The target is an Rrf2 family transcriptional regulator from Rhizobium.

Target sequence: MSVLLDLGIRLLVLAAARAPDKVTIRETAASCAASHAHLAKAANRLVKGGFLCSLRGRRGGLKLALPPEAIDLGAVVQSLLGSQPACHVRDEVLVGWRRVQDEAASAYVRHLAKMTLSDIL

Starting minibinder sequence: MSEEEAEALRNHVEKMARRIREAIEKARELAKESGKDEKEAVKEAVEEQIAMLRYRIERLETPRGRRRAPGYPEAYKGLLKILKEMLAELE

Predicted complex (target, then binder):
Amino acid sequence: MSVLLDLGIRLLVLAAARAPDKVTIRETAASCAASHAHLAKAANRLVKGGFLCSLRGRRGGLKLALPPEAIDLGAVVQSLLGSQPACHVRDEVLVGWRRVQDEAASAYVRHLAKMTLSDIL
Amino acid sequence: MSEEEAEALRNHVEKMARRIREAIEKARELAKESGKDEKEAVKEAVEEQIAMLRYRIERLETPRGRRRAPGYPEAYKGLLKILKEMLAELE
Repeated sequence: MSVLLDLGIRLLVLAAARAPDKVTIRETAASCAASHAHLAKAANRLVKGGFLCSLRGRRGGLKLALPPEAIDLGAVVQSLLGSQPACHVRDEVLVGWRRVQDEAASAYVRHLAKMTLSDIL
Repeated sequence: MSEEEAEALRNHVEKMARRIREAIEKARELAKESGKDEKEAVKEAVEEQIAMLRYRIERLETPRGRRRAPGYPEAYKGLLKILKEMLAELE
């Protein structure tokens, strides 16, 4: 399981629990003994994905950008894990393996897309 | 609905639309790389997105969904209409 996936889901769950109050990376890192860098990366991906808003100011925090009922977990996972790295050098020996991995990754995302953040609160 | 909420919904729909287009394009590219029928792969991807949108709309049209995510089912139905039109052009 990706560290970014676990931390990103944690941020979303905490943001939902703290609504309408904000959640900060500092608070989250302290509560779960997580790297600030990994949490910041997860938060940035979730902001770019449209699931969190970054509040303005130097003491800004994070809050949900959407109702929990509209945050599908498949889209969340796609944002946190990103697209598969595009190494322009493809290993022809592994073409079949990569195809099967892509199929498995797609099935994983499709399954989670049936669920929303509200389903895990 | 507030202007802030309406903007959040518009941004969400734009991001959803982008993700849908990316999924369809990925399906086409994979078919091309595998020497398979690109048009059929696109059709299947569009059908999958339609099915997923219908499922999400159904979840949002509950009393809880209507209360907590007002306007979202209607916006998703707009995306669904566009996808149905795309599917009709492929058939």

Every gain, loss and neutral effect described here, like every structure, is computed rather than measured.

## Mutant 1: position 72

Tryptophan in place of the binder's Tyr72 is predicted to be strongly deleterious. The tyrosine, in helix 4, rests against the target's Leu66, Pro67 and Ala70. With tryptophan, the binder cannot be placed reliably, perhaps because this nonpolar patch has no room for a larger ring.

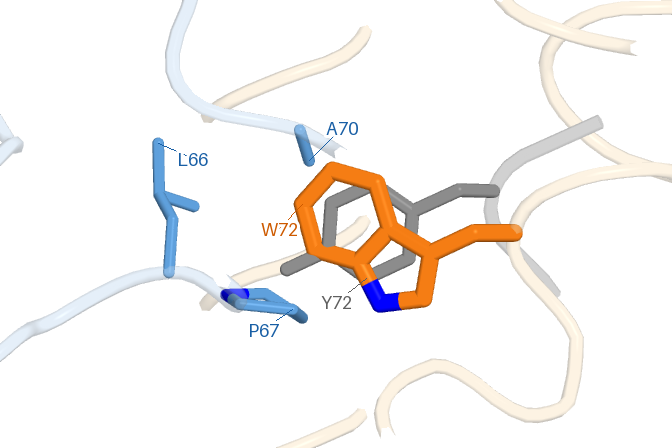
Tryptophan (orange) in place of Tyr72 (gray), with target Leu66, Pro67 and Ala70 (blue). These views use one predicted model apiece and draw its polar contacts as dashes; some don't hold up in repeat predictions, and the text doesn't count them.

## Mutant 2: position 72

Lysine in place of Tyr72 is also predicted to be very harmful, and the binding arrangement again becomes uncertain. A flexible, charged chain is probably a poor substitute for a ring lying on nonpolar surface.

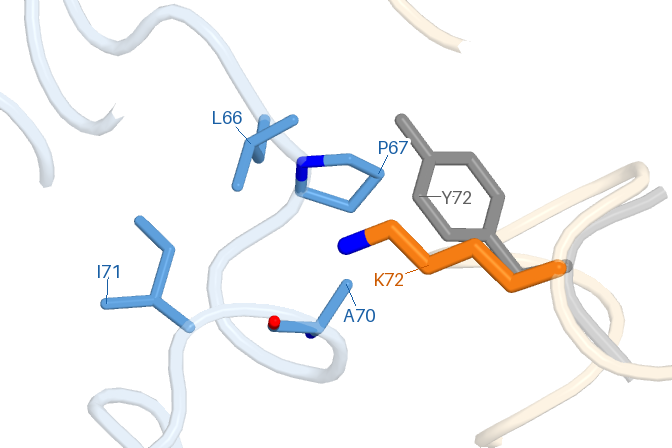
Lysine in place of Tyr72, overlaid on the earlier pose, with target Leu66, Pro67, Ala70 and Ile71.

## Mutant 3: position 76

Further along helix 4, leucine in place of Tyr76 is predicted to be highly deleterious. The tyrosine only grazes the target's Ala70, so its contacts do not explain why the mutant lacks a dependable placement. It may support the binder's own fold.

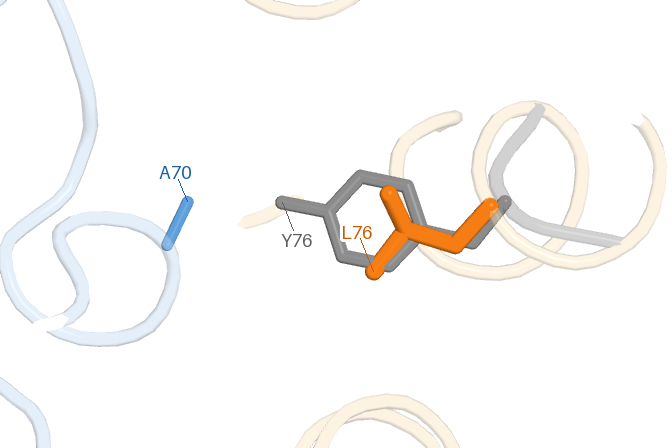
Leucine in place of Tyr76, with target Ala70.

## Mutant 4: position 64

Proline in place of Arg64, in the binder's helix 3, is predicted to be harmful. Arginine forms a salt bridge with the target's Glu69, which proline hardly reaches. Proline also lacks a backbone amide hydrogen and may disturb the helix.

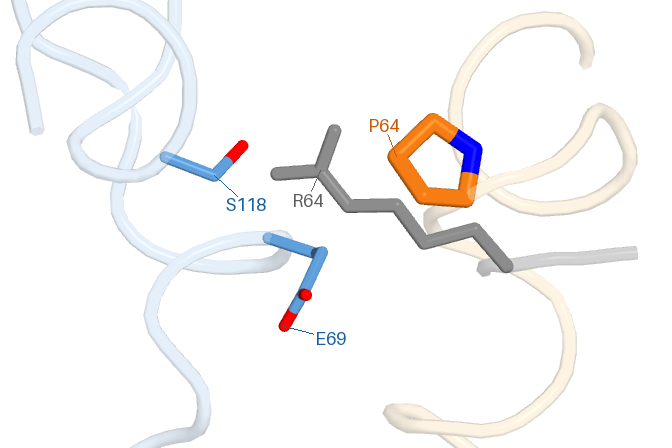
Proline in place of Arg64, with target Glu69 and Ser118.

## Mutant 5: position 48

A strongly harmful effect is predicted for tryptophan in place of Glu48, in the binder's helix 2. Glutamate lies against the target's Arg110 and pairs with its charge. Bulky, uncharged tryptophan cannot form that salt bridge, which may be why no convincing complex emerges.

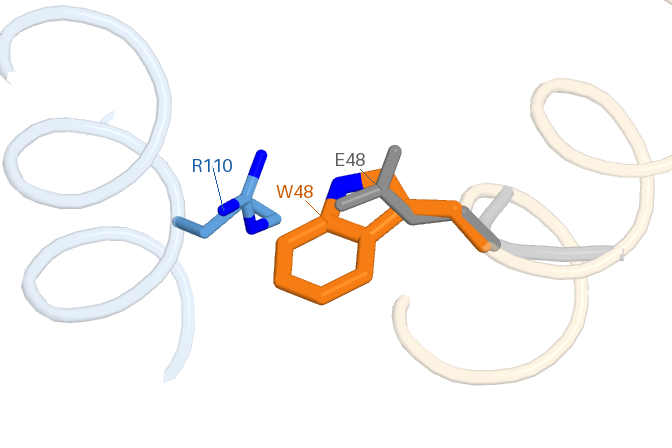
Tryptophan in place of Glu48, overlaid on the earlier pose, with target Arg110.

## Mutant 6: position 52

Threonine in place of Met52, in helix 2, is predicted to be beneficial. Methionine sits against the target's Ala113, whereas threonine merely brushes it. Added contact therefore cannot explain the gain, but a shorter side chain may let the surfaces settle together more easily. This mutant replaces the starting sequence as the best design so far.

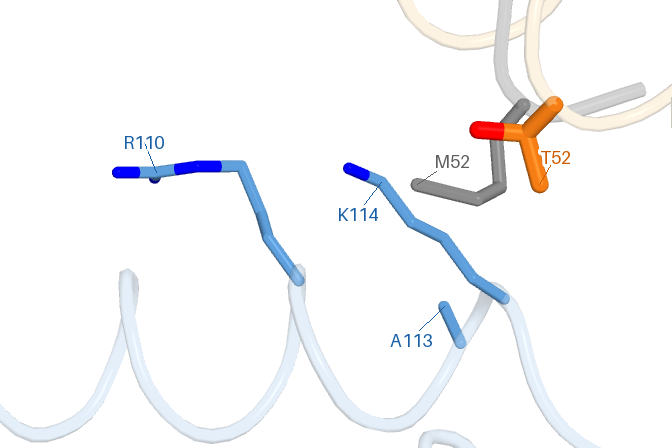
Threonine in place of Met52, with target Arg110, Ala113 and Lys114.

## Mutant 7: position 19

With Thr52 carried forward, glutamate in place of Arg19 is predicted to be very deleterious. Arginine reaches from helix 1 to the target's Phe51 and Ala75, while the shorter, acidic glutamate finds no lasting partner. The binder's Lys15 shifts its hydrogen bond from the backbone of target Lys48 to that of Gly49 and leaves Gly50. Binder Glu48 also stops packing against target Arg110, suggesting a disturbance across the interface.

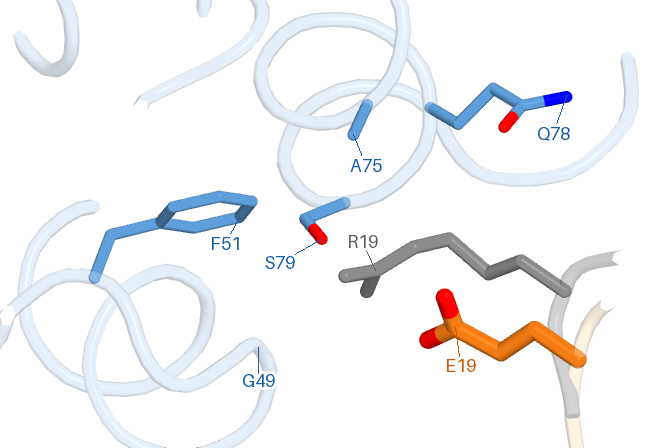
Glutamate in place of Arg19, with target Gly49, Phe51 and Ala75.

## Mutant 8: position 56

Valine in place of Arg56, in helix 2, is predicted to be severely harmful. In the best design so far, this arginine lies against the target's Asp72, forms a salt bridge with it and hydrogen bonds to the backbone of target Ala113. Valine's side chain can supply neither polar interaction, and the binder's position becomes doubtful.

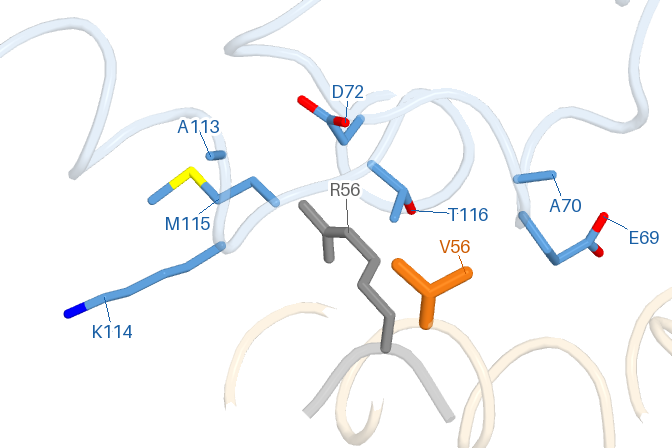
Valine in place of Arg56, with target Asp72, Ala113 and their neighbours.

## Mutant 9: position 59

The prediction for glutamate in place of Arg59 is a deleterious effect. A salt bridge from helix 2 to the target's Asp119 gives way to neighbouring negative charges, which presumably repel.

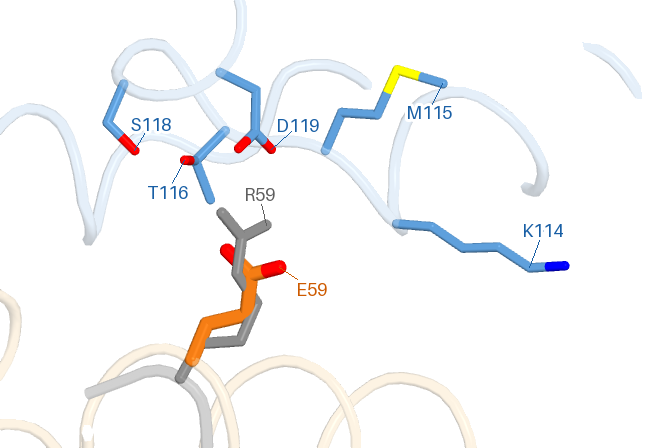
Glutamate in place of Arg59, with target Thr116, Ser118 and Asp119.

## Mutant 10: position 64

Tyrosine in place of Arg64 is predicted to be neutral. It trades the salt bridge to the target's Glu69 for a hydrogen bond and packing with the same residue, apparently an even exchange. The edit is not kept.

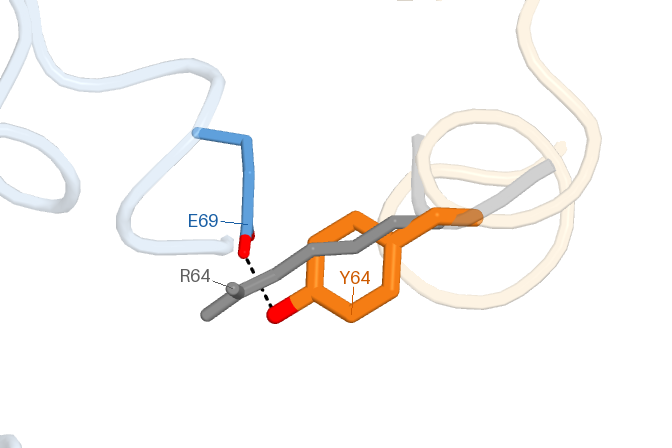
Tyrosine in place of Arg64, with target Glu69.

## Mutant 11: position 56

Leucine in place of Arg56 is predicted to be strongly deleterious. Although longer than valine, it likewise leaves the complex poorly defined. Nonpolar bulk seems unable to replace arginine's bonds to the target's Asp72 and Ala113.

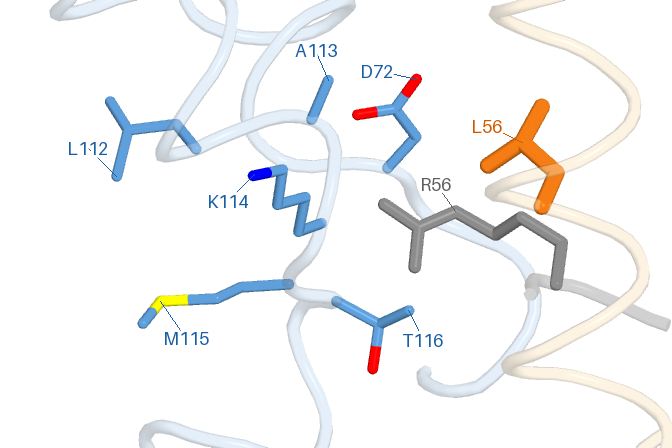
Leucine in place of Arg56, with target Asp72, Ala113 and their neighbours.

## Mutant 12: position 59

Alanine in place of Arg59 is predicted to be very harmful. The salt bridge to the target's Asp119 disappears, and alanine makes no persistent contact. It fares worse than glutamate did, so repulsion cannot be the whole story here; side-chain length may matter too.

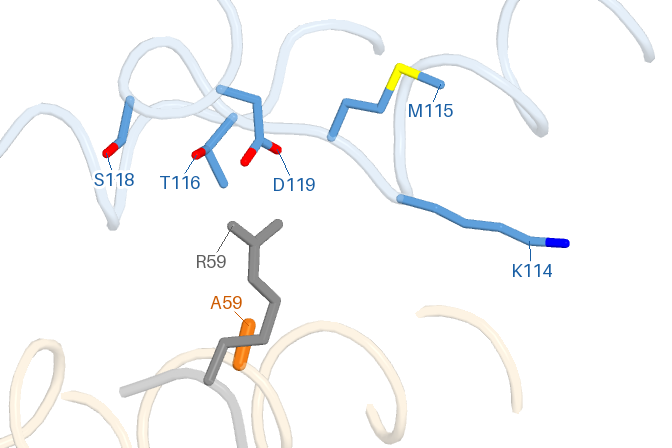
Alanine in place of Arg59, with target Thr116, Ser118 and Asp119.

## Mutant 13: position 64

Histidine in place of Arg64 is predicted to be helpful. Instead of forming a salt bridge, its ring lies against the target's Glu69 and hydrogen bonds to it. Tyrosine makes the same kinds of contact without a gain, so histidine's smaller ring may simply fit better. His64 joins Thr52 in the best design so far.

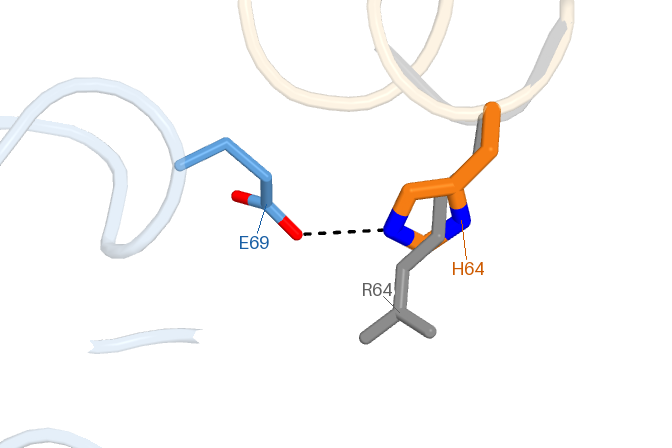
Histidine in place of Arg64, with target Glu69.

## Mutant 14: position 30

In the binder's helix 1, arginine in place of Leu30 is predicted to be harmless, with no real gain. Leucine has no regular target partner, while arginine forms a salt bridge to target Asp102 and a hydrogen bond to target Ser106. Binder Lys26 also pairs with Asp102, but binder Glu4 loses its salt bridge to target Lys63. These changes may offset one another, and Leu30 stays.

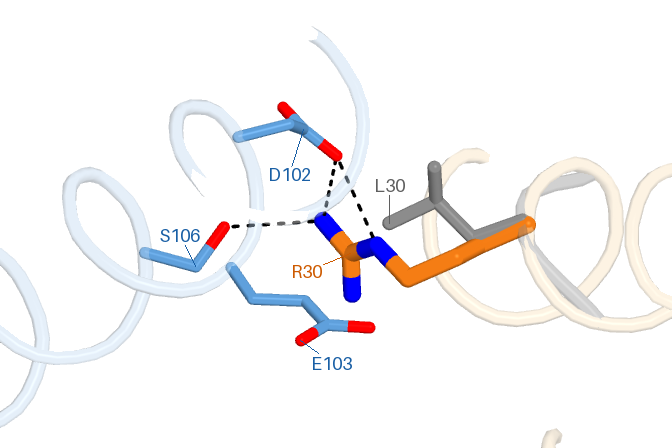
Arginine in place of Leu30, with target Asp102, Glu103 and Ser106.

## Mutant 15: position 72

Tryptophan in place of Tyr72, now alongside Thr52 and His64, is again predicted to be highly deleterious. No trustworthy arrangement replaces tyrosine's fit against the target's Leu66, Pro67 and Ala70. The gains elsewhere do not seem to make this site more tolerant.

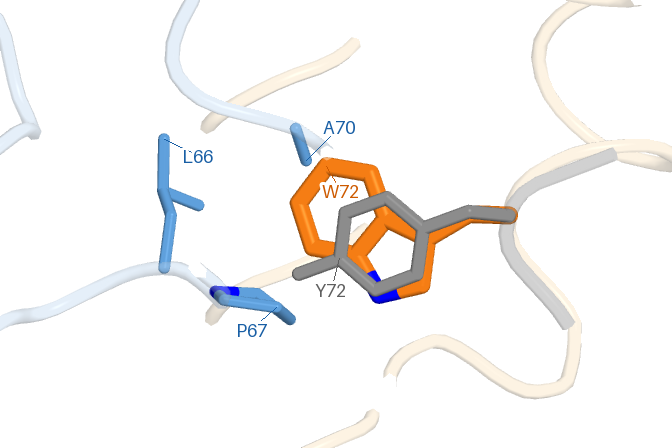
Tryptophan in place of Tyr72, with target Leu66, Pro67 and Ala70.

## Mutant 16: position 60

A strongly harmful result is predicted for phenylalanine in place of Leu60, in helix 2. The ring keeps leucine's contact with the target's Glu69 and extends to target Ala70, but the binder's His64 no longer packs against Glu69. The larger side chain may crowd out a more useful neighbour.

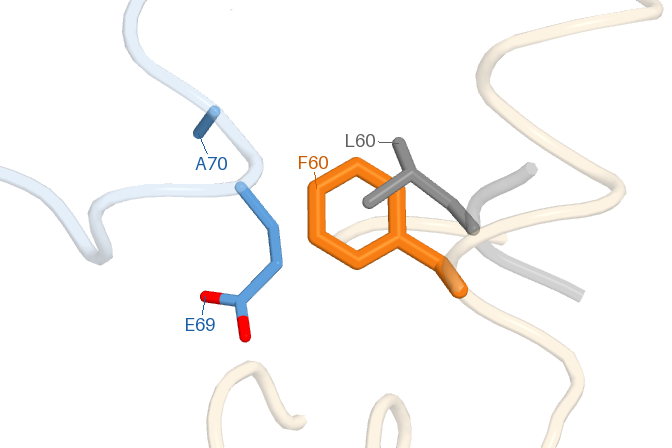
Phenylalanine in place of Leu60, with target Glu69 and Ala70.

## Mutant 17: position 52

Arginine in place of Thr52 is predicted to be deleterious. Where threonine lightly meets the target's Ala113, arginine brings a positive charge close to target Arg110. Binder Glu48 loses its packing with Arg110, and binder Glu4 its salt bridge to target Lys63. Both repulsion and bulk are plausible causes.

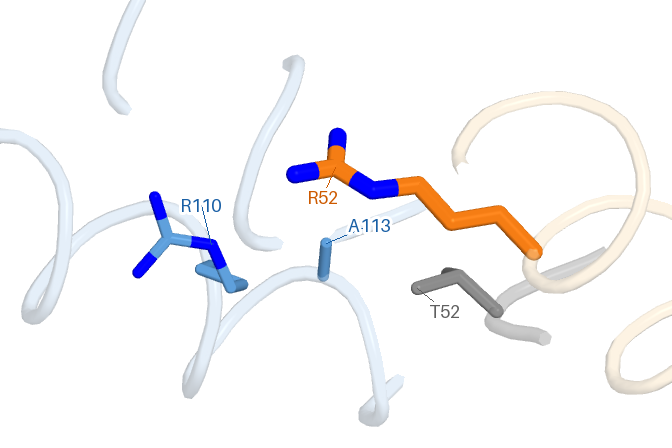
Arginine in place of Thr52, with target Arg110 and Ala113.

## Mutant 18: position 68

Tyrosine in place of Arg68, in helix 3, is predicted to be severely deleterious. Both side chains lie against the target's Glu69, but only arginine forms a salt bridge. This mutant alone cannot separate the loss of charge from the arrival of a rigid ring.

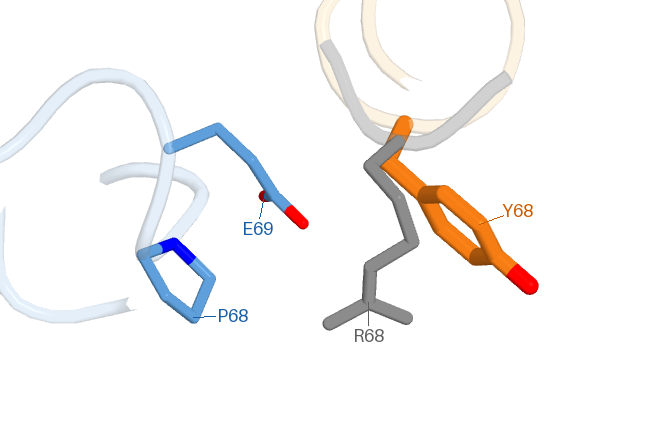
Tyrosine in place of Arg68, with target Pro68 and Glu69.

## Mutant 19: position 68

Asparagine in place of Arg68 is predicted to be neutral. It too stays against the target's Glu69 without a salt bridge. The charge thus appears dispensable, and tyrosine's penalty more likely comes from size or shape. The binder retains Arg68.

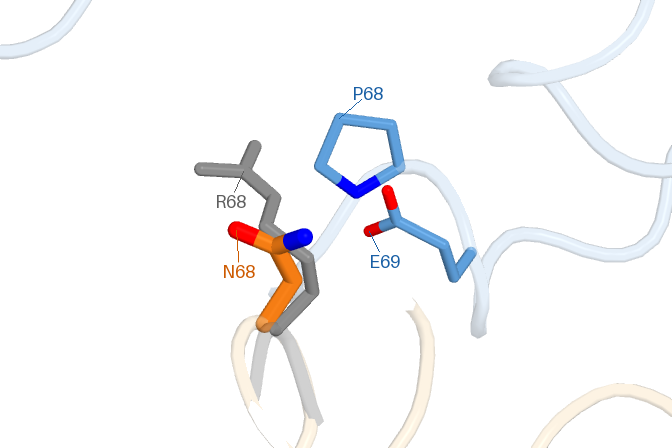
Asparagine in place of Arg68, with target Pro68 and Glu69.

## The resulting design

The best design overall is mutant 13, with threonine in place of Met52 and histidine in place of Arg64. It is predicted to be far better than the start, and its interface is modelled with confidence.

Final sequence: MSEEEAEALRNHVEKMARRIREAIEKARELAKESGKDEKEAVKEAVEEQIATLRYRIERLETPHGRRRAPGYPEAYKGLLKILKEMLAELE

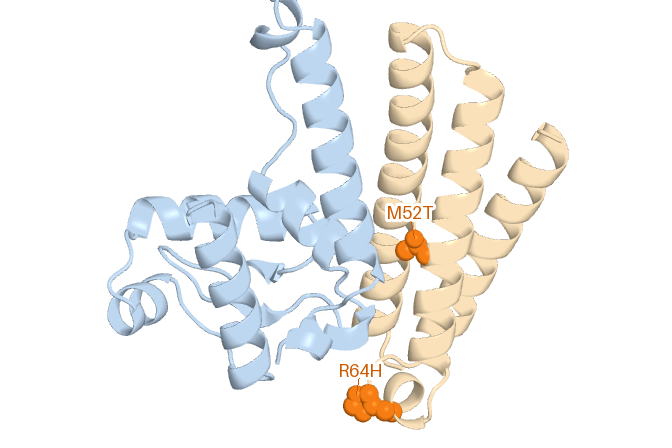
The final complex, with the target pale blue, the binder pale orange, and binder Thr52 and His64 as orange spheres.

The predictions favor a binder whose helix 2 complements the target's charges: Glu48 facing target Arg110, Arg56 facing target Asp72, and Arg59 facing target Asp119. They also favor keeping the long Arg19 near target Ala75, Tyr72 on the target's nonpolar Leu66, Pro67 and Ala70, and the binder's Tyr76 despite its slight contact. Beside target Ala113, small, uncharged threonine is preferred at position 52. Around target Glu69, the preferred binder residues are leucine at 60, a compact hydrogen-bonding histidine at 64, and arginine or asparagine at 68.

The predictions disfavor reversing the charge at binder positions 19 or 59, putting nonpolar residues at 48, 56 or 59, and introducing arginine at 52, proline at 64 or lysine at 72. They also weigh against aromatic rings at 60 or 68 and a larger ring at 72. Extra contacts alone bring no predicted gain in these mutants, so an edit is best judged by what it displaces as well as by what it adds.